Side-chain chemistry of a minibinder against a bacterial ferredoxin

A binder at this site has to fit a surface made largely of loops, where exposed backbone and small side chains lie among charges of both signs. Covering it means displacing water from polar groups while accommodating acidic and basic neighbours. The target is a bacterial ferredoxin, and the binder is a helical minibinder of 83 residues.

Target sequence: MRVNVDFDRCASSGTCVRLAPDIFEIRDDGYLYLLNGEPDDSRRDDLQEAVDSCPTEAISLSES

Starting binder sequence: LRAHLHAIVRIWDRAVADARLVDASDVLMQREMDEFERAIDAAARAGGVYSAAEIRRYRRQLRLIRKNWRKMKRKLRRRLAAS

This is the structural model for those sequences.
């Protein structure tokens, strides 16, 4: 699957890093970085929860 | 302005992690969103440090946060009622 981030909307929520630290990182500059844009399907449940919990609707998932 | 956004997101993340906090979090969230709005307006009047595009981005983020917090509160309250 593919992880899509709208960086203009993104508020750098700690929830997505907490749910998927292998995919999202907030660095010292305060910005969200996408570490793995095509994670294994085993990560789907955690990623869907990150999508559902985003305050600014910045994250979406699509099938690769 | 990022400090205000960070404060909002911390309250948000806390409430999502523990739905029992929804009512206390709503009080804090309303206060912080209002403070962020005032800070955005002041930065726009002052000029210089923030571009017009950055100000528009923060305003859009705040609009989305206000809308989605209403939806999130309903979700969290439903979660509590089911427990």
């Amino acid at each position: 699957m593919r992880v899509n981030v709208d960086f203009d909307r993104c508020a750098s929520s700690g929830t997505c890093v907490r749910l998927a630290p292998d995919i999202f990182e907030i660095r010292d500059d305060g910005y969200l970085y996408l570490l793995n844009g095509e994670p294994d399907d085993s990560r789907r449940d955690d990623l869907q929860e990150a999508v559902d919990s985003c305050p600014t609707e910045a994250i979406s998932l699509s099938e690769s | 302005l990022r400090a205000h956004l960070h404060a909002i997101v911390r309250i948000w993340d806390r409430a999502v992690a523990d739905a029992r906090l929804v009512d206390a979090s709503d009080v804090l969230m309303q206060r912080e969103m209002d403070e962020f709005e005032r800070a955005i307006d002041a930065a726009a009047r002052a000029g210089g440090v923030y571009s017009a595009a950055e100000i528009r981005r923060y305003r859009r983020q705040l609009r989305l946060i206000r809308k989605n917090w209403r939806k999130m509160k309903r979700k969290l309250r439903r979660r509590l009622a089911a427990s």

All structures and outcomes here are computed predictions, not measurements. Each step mutates the incumbent, meaning the best design so far, and is judged against it.

The starting binder meets the target with helices 1 and 3. Helix 1 runs along the target's Ala11 to Thr15 and reaches its Ser53 and Pro55 with a tryptophan, Trp12. Helix 3 spans the target's Asp8 to Cys10 and Ser53 to Glu57.

Introduced into the starting design, glycine in place of Asp13 produces a large predicted loss in binding. The aspartate, on helix 1, hydrogen-bonds to the target's Ser13, Thr15 and Gly14 backbone. Glycine has no side chain to do this and may also loosen the helix. The variant cannot be placed reliably on the target and is dropped.

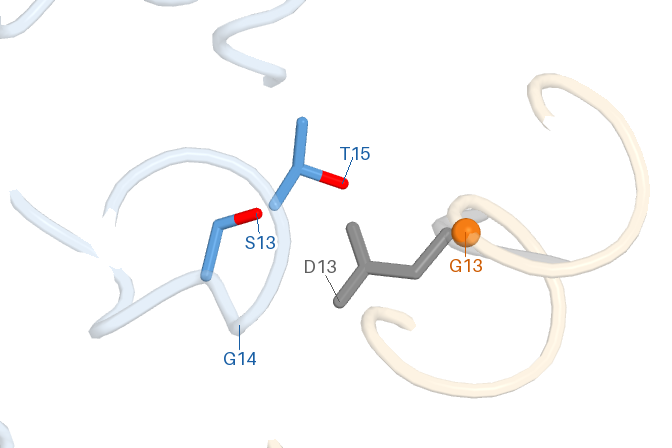
Glycine in place of Asp13, overlaid on the earlier pose, with the old side chain gray, the new residue orange and target Ser13, Gly14 and Thr15 blue. These views use one predicted model apiece and draw its polar contacts as dashes; a bond that most other predictions lack is treated as absent in the text.

According to the prediction, aspartate in place of Asn68 makes the binder far worse at holding the target. This helix 3 asparagine hydrogen-bonds to the target's Pro55 backbone and Glu57. Aspartate has a similar shape but lacks the amide's hydrogen-bond donor and brings a negative charge toward the glutamate, which probably explains why no clear binding mode emerges. Asn68 stays.

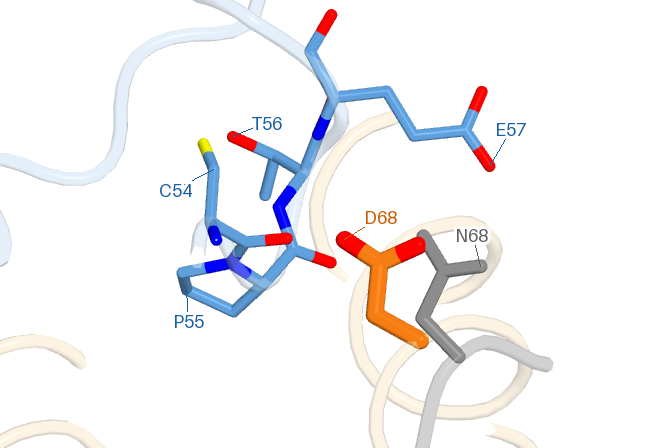
Aspartate in place of Asn68, overlaid on the earlier pose beside target Pro55, Thr56 and Glu57.

Lysine in place of Leu5 gives what is expected to be a poorer binder than the incumbent. The leucine, on helix 1, rests against the target's Ala11, whose methyl group offers little to a charged side chain. That mismatch is a plausible cause, though the variant's position on the target is uncertain. Leucine is kept.

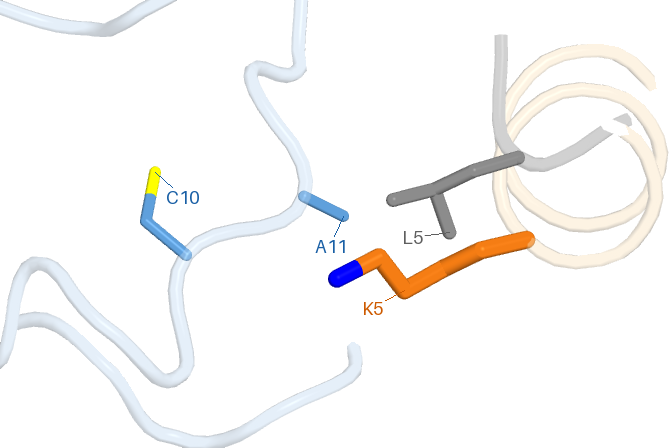
Lysine in place of Leu5, near target Cys10 and Ala11.

With glutamine in place of Leu5, proline in place of Val9 and glutamate in place of Arg57, computed affinity turns out much lower. The original residues touch the target at Ala11, at Ala11 and Ser13, and at Asp8, respectively. Proline could disrupt helix 1, glutamine weaken a nonpolar contact and glutamate repel the target's Asp8. No dependable complex emerges, the effects cannot be separated, and the set is discarded.

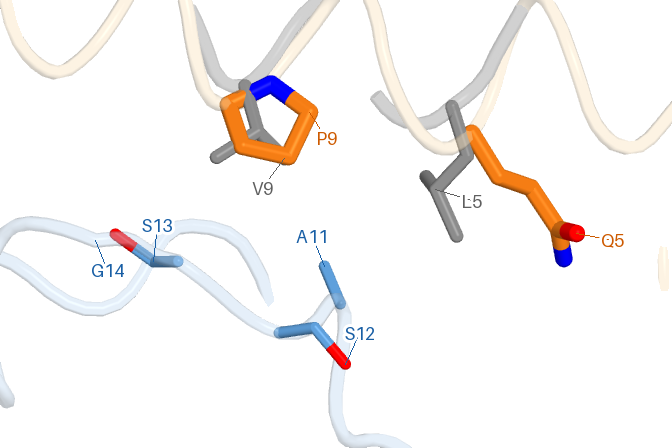
Proline in place of Val9 and glutamine in place of Leu5, along target Ala11 to Gly14.

With methionine in place of Arg60, predicted binding rises. The helix 3 arginine lies against the target's Arg9, bringing like charges together. Methionine keeps that contact with a flexible, neutral side chain, so it likely relieves the repulsion while preserving the fit. This variant becomes the incumbent.

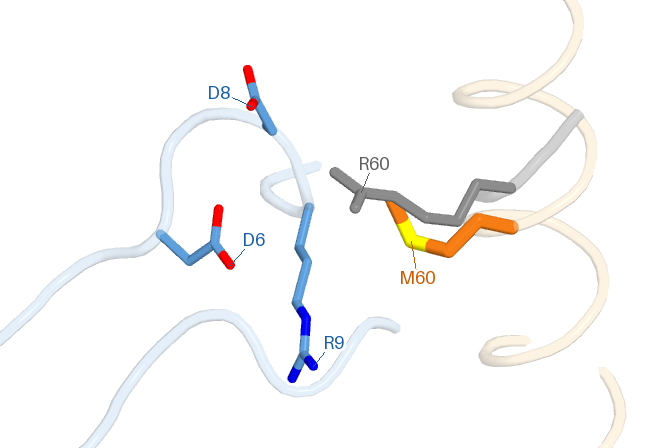
Methionine in place of Arg60, with target Asp6, Asp8 and Arg9.

The combination of arginine in place of Ala7, valine in place of Ile8 and arginine in place of Lys75 is predicted to outperform the incumbent. Binder positions 7 and 8, on helix 1, make no lasting target contact before or after. On helix 3, Arg75 retains the lysine's salt bridge to the target's Glu49 and also lies against its Asp52, hydrogen-bonding to the backbone there.

The contacts of helix 1 shift too. Binder Asp13 gives up its bonds to the target's Ser13 and Gly14, settles against Thr15 and forms a salt bridge with Arg18, which binder Ala17 now touches as well. The broader hydrogen-bonding group of Arg75 may contribute, but no mutation is tested alone. All three are carried forward.

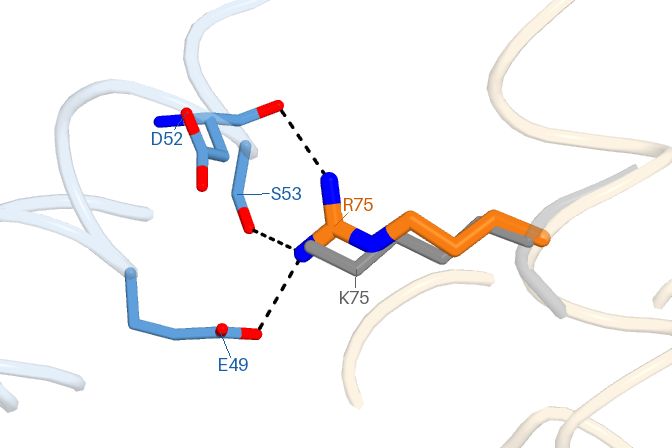
Arginine in place of Lys75, with target Glu49, Asp52 and Ser53.

Introduced into this new incumbent, aspartate in place of Asn68 produces a large loss in modelled binding. The asparagine still bonds to the target's Pro55 backbone and Glu57, and the variant again lacks a credible placement. Gains elsewhere apparently cannot offset an acid here, and the mutation is rejected.

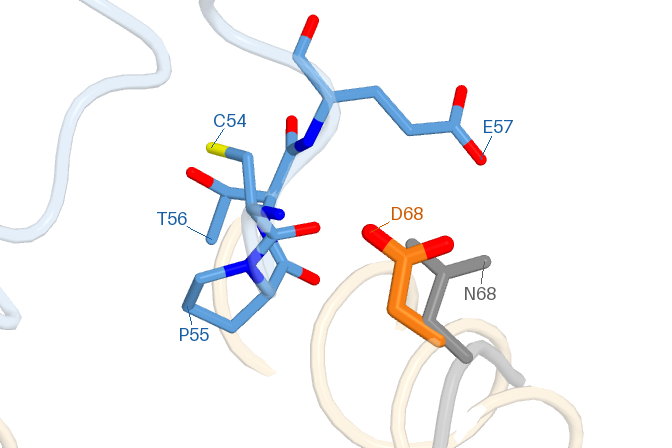
Aspartate in place of Asn68, superimposed on the earlier pose at target Cys54 to Glu57.

According to the prediction, glutamine in place of His4 makes the binder better at holding the target. Neither residue at this helix 1 position touches the target consistently, so the contacts do not explain the gain. Gln4 joins the incumbent.

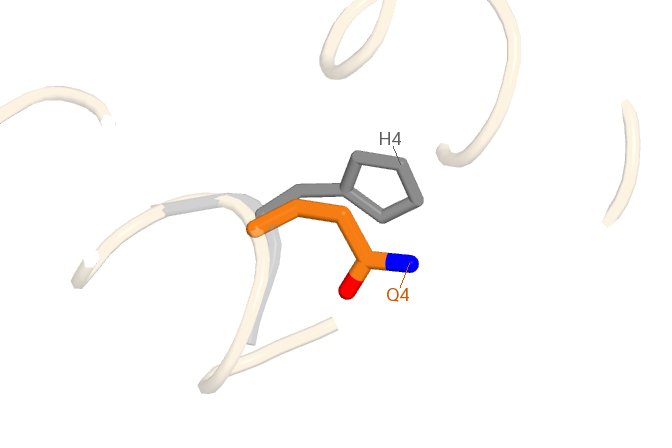
Glutamine in place of His4, with no target residue close enough to draw.

Alanine in place of Leu64 yields a far poorer predicted binder. From helix 3, the leucine reaches both Arg9 and Thr56 of the target, bridging separate loops. Alanine reaches only Thr56, probably leaving a gap where the larger nonpolar side chain sat. The incumbent keeps its leucine.

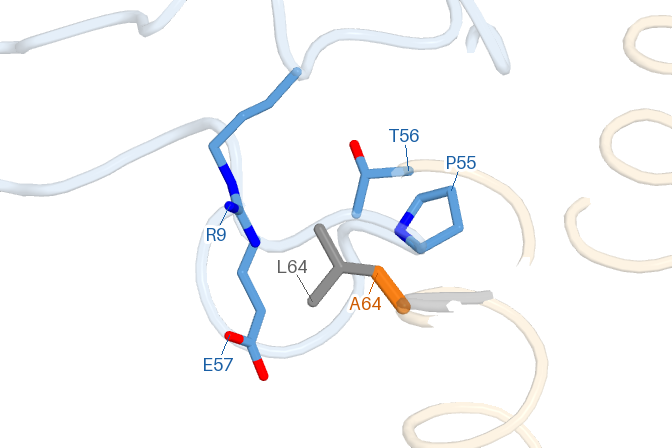
Alanine in place of Leu64, near target Arg9 and Pro55 to Glu57.

Given valine in place of Leu5, asparagine in place of Val9 and histidine in place of Asn68, predicted affinity turns out far lower. The set alters the binder's partners for target Ala11, Ser13, Pro55 and Glu57, and the complex becomes ill defined. Histidine may not reproduce the hydrogen-bond geometry of Asn68, but the helix 1 mutations could matter as much. None is kept.

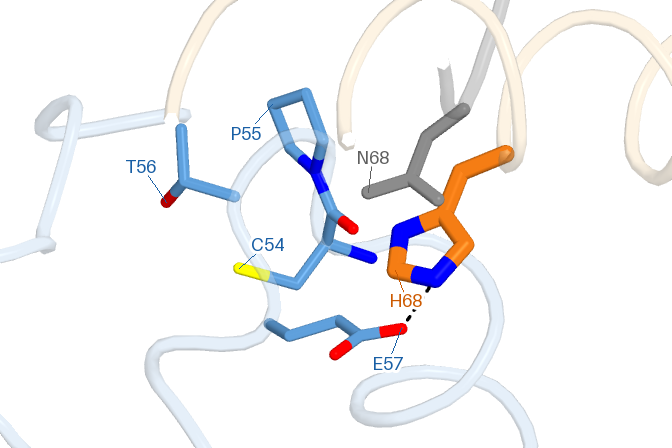
Histidine in place of Asn68, beside target Cys54 to Glu57.

With glutamate in place of Ala24, computed binding stays about level. This position is on helix 2, and neither side chain engages the target, so the added charge presumably has little to act on. The incumbent stands.

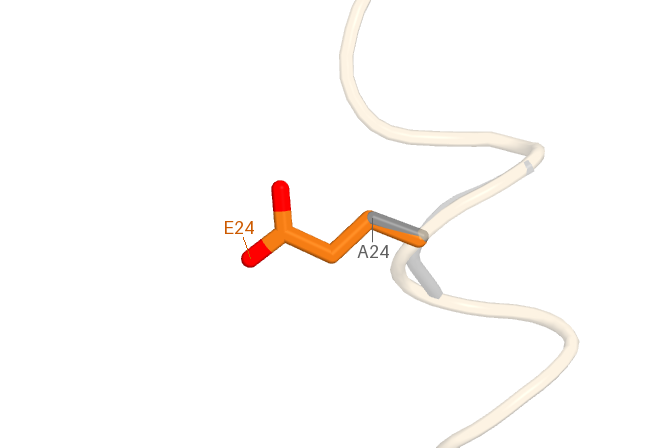
Glutamate in place of Ala24, with no target residue in drawing range.

The variant with leucine in place of Asp13 is predicted to underperform the incumbent by a wide margin. The aspartate now hydrogen-bonds to the target's Thr15 and pairs with its Arg18. Leucine can do neither, and the variant finds no settled position. Together with the glycine result, this suggests that bulk cannot replace those polar interactions. Asp13 remains.

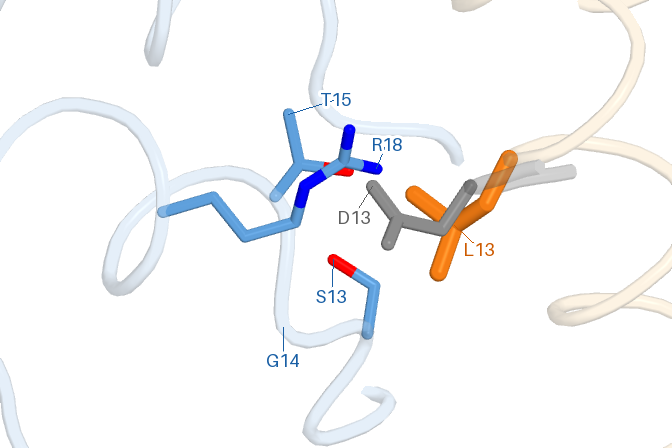
Leucine in place of Asp13, with target Ser13, Thr15 and Arg18.

Introduced together, glutamine in place of Ala17, serine in place of Leu64 and tyrosine in place of Arg75 produce a large predicted loss in binding. In the incumbent, Ala17 touches the target's Arg18, Leu64 spans its Arg9 and Thr56, and Arg75 bonds to its Glu49, Asp52 and Ser53. The earlier alanine result makes shrinking Leu64 a suspect, but the variant has no trustworthy placement and all three may contribute. The set is dropped.

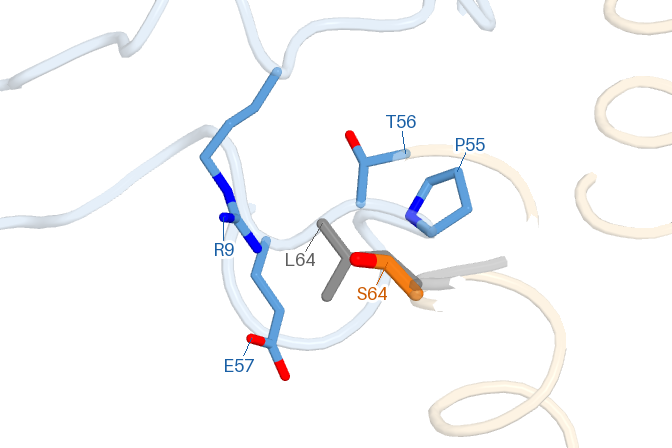
Serine in place of Leu64, near target Arg9 and Thr56.

By the prediction, alanine in place of Ser25 makes the binder no better or worse, to any clear degree, at holding the target. Like its neighbour on helix 2, this position has no persistent target contact with either side chain, which fits the result. Serine is retained.

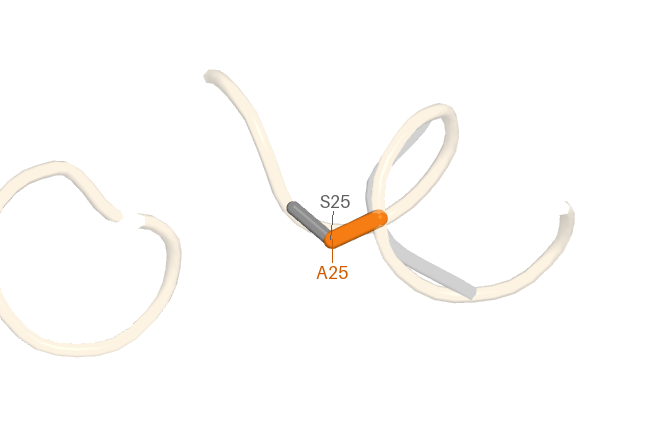
Alanine in place of Ser25, with no target residue near enough to show.

Glutamate in place of Arg57 is expected to give a much poorer binder. The helix 3 arginine lies against the target's Asp8, whereas glutamate only grazes it, plausibly because the acids repel. Binder Gln61 also loses its hydrogen bond to the Asp8 backbone, and binder Arg79 its salt bridge to the target's Glu49, suggesting a disturbance along the helix. Arg57 stays.

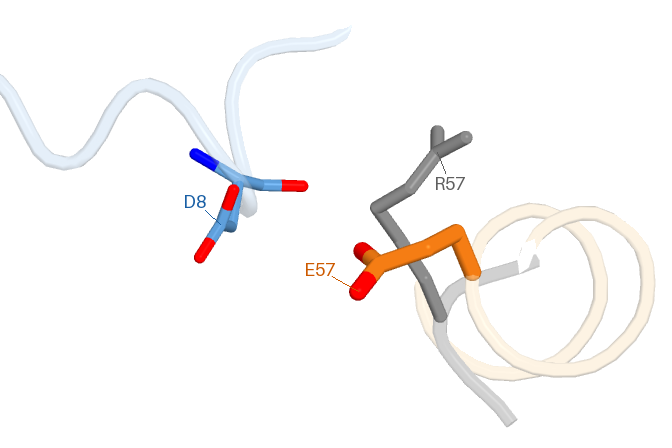
Glutamate in place of Arg57, beside target Asp8.

With aspartate in place of Arg57, glutamine in place of Lys67 and leucine in place of Asn68, modelled affinity turns out far lower. An acid again replaces the partner of the target's Asp8. The binder also gives up the charge that pairs Lys67 with target Glu57 and the amide that bonds Asn68 to target Pro55 and Glu57. Any of these could account for the lack of a convincing complex, and none is adopted.

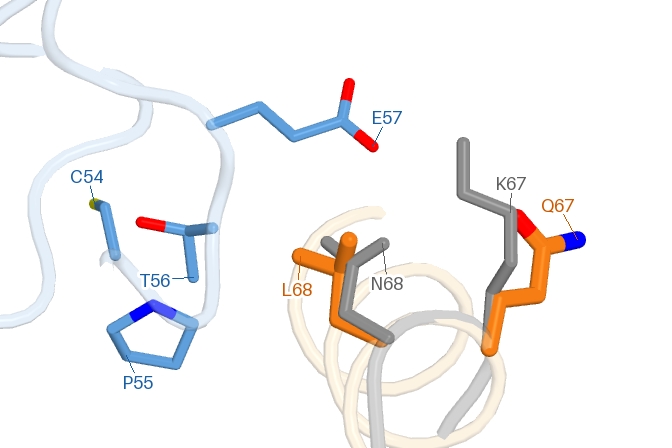
Leucine in place of Asn68 and glutamine in place of Lys67, overlaid on the earlier pose at target Cys54 to Glu57.

With glutamine in place of Asp13, predicted binding falls sharply. Glutamine hydrogen-bonds to the backbone of the target's Ser13, but the links to its Thr15 and Arg18 are gone, and binder Trp12 loses contact with target Cys54. Since glycine, leucine and glutamine all fare badly, the position seems to need the short, charged side chain of aspartate, which is kept.

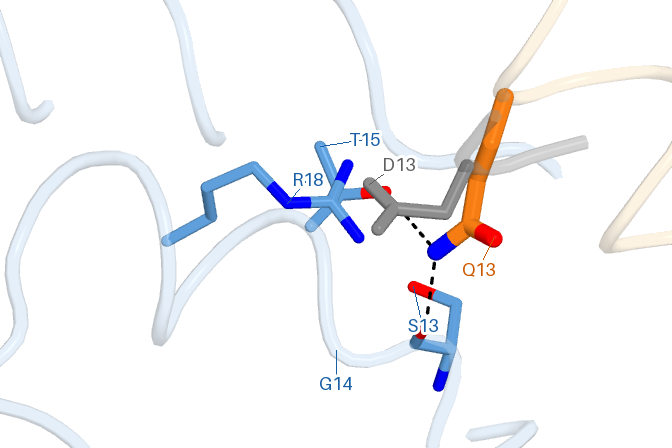
Glutamine in place of Asp13, with target Ser13, Gly14, Thr15 and Arg18.

The design with isoleucine in place of Met60 is predicted to underperform the incumbent. Methionine lies along the target's Arg9, while isoleucine makes no sustained target contact. Both are neutral, so reach probably matters here as well as charge, isoleucine being shorter and branched near the backbone. Methionine is retained.

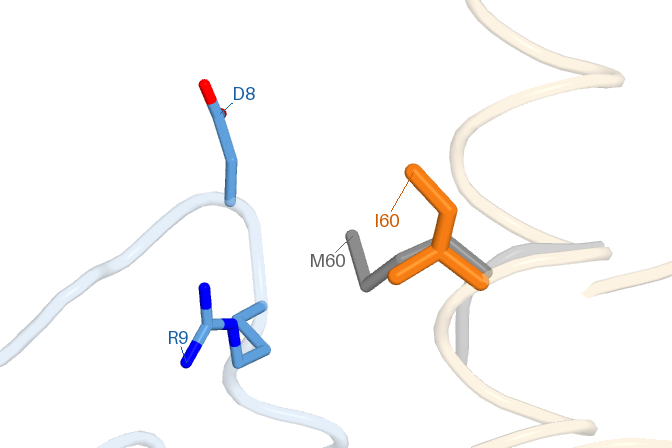
Isoleucine in place of Met60, near target Asp8 and Arg9.

Introduced into the incumbent, aspartate in place of Leu64 produces a large computed loss in binding. The aspartate forms a salt bridge with the target's Arg9 and still touches its Thr56, but binder Met60 loses contact with Arg9. The new ion pair apparently cannot repay the lost nonpolar packing and the cost of stripping water from a carboxylate. Leu64 stays.

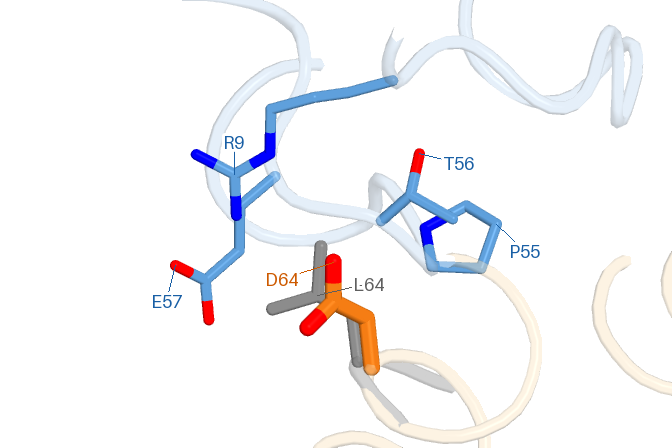
Aspartate in place of Leu64, with target Arg9, Pro55, Thr56 and Glu57.

The best design overall carries glutamine in place of His4, arginine in place of Ala7, valine in place of Ile8, methionine in place of Arg60 and arginine in place of Lys75. It is predicted to bind far better than the start, with a confidently modelled interface.

Final binder sequence: LRAQLHRVVRIWDRAVADARLVDASDVLMQREMDEFERAIDAAARAGGVYSAAEIRRYRMQLRLIRKNWRKMKRRLRRRLAAS

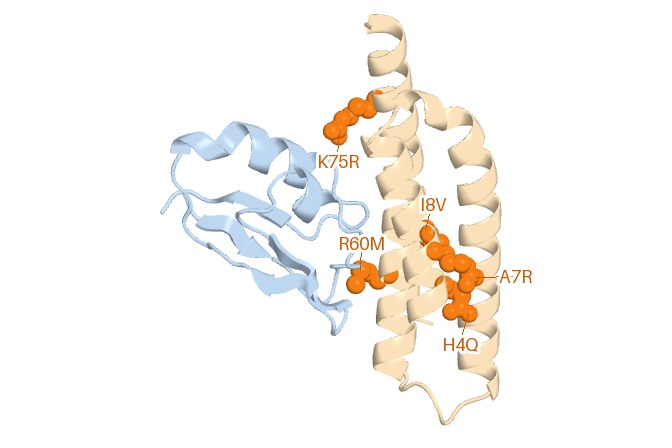
The whole final complex, with the target pale blue, the binder pale orange and side chains that differ from the start as orange spheres.

Against this ferredoxin, the predictions favor specific polar anchors combined with nonpolar packing. The binder is best served by aspartate at 13 for the target's Thr15 and Arg18, asparagine at 68 for its Pro55 backbone and Glu57, and arginine at 57 beside its Asp8. Around the target's Arg9, neutral side chains with enough reach are preferred: methionine at 60 and leucine at 64.

In the final model, binder Lys67, Arg75 and Arg79 supply positive charge for the target's Glu57 and Glu49, while binder Trp12 and Gln61 bond to exposed backbone and Leu5, Val9, Ile65 and Met72 add packing. Of these, only Leu5 is tested alone, so the needs of the others are less certain. The helix 2 mutations make little difference, and glutamine at 4 is favored without any visible contact to explain it.

The predictions argue against acids at binder positions 57, 64 and 68, positive charge at 5 and 60, shorter side chains at 60 and 64, and neutral replacements for Asp13. Even a new salt bridge can be a poor trade when it costs nonpolar packing.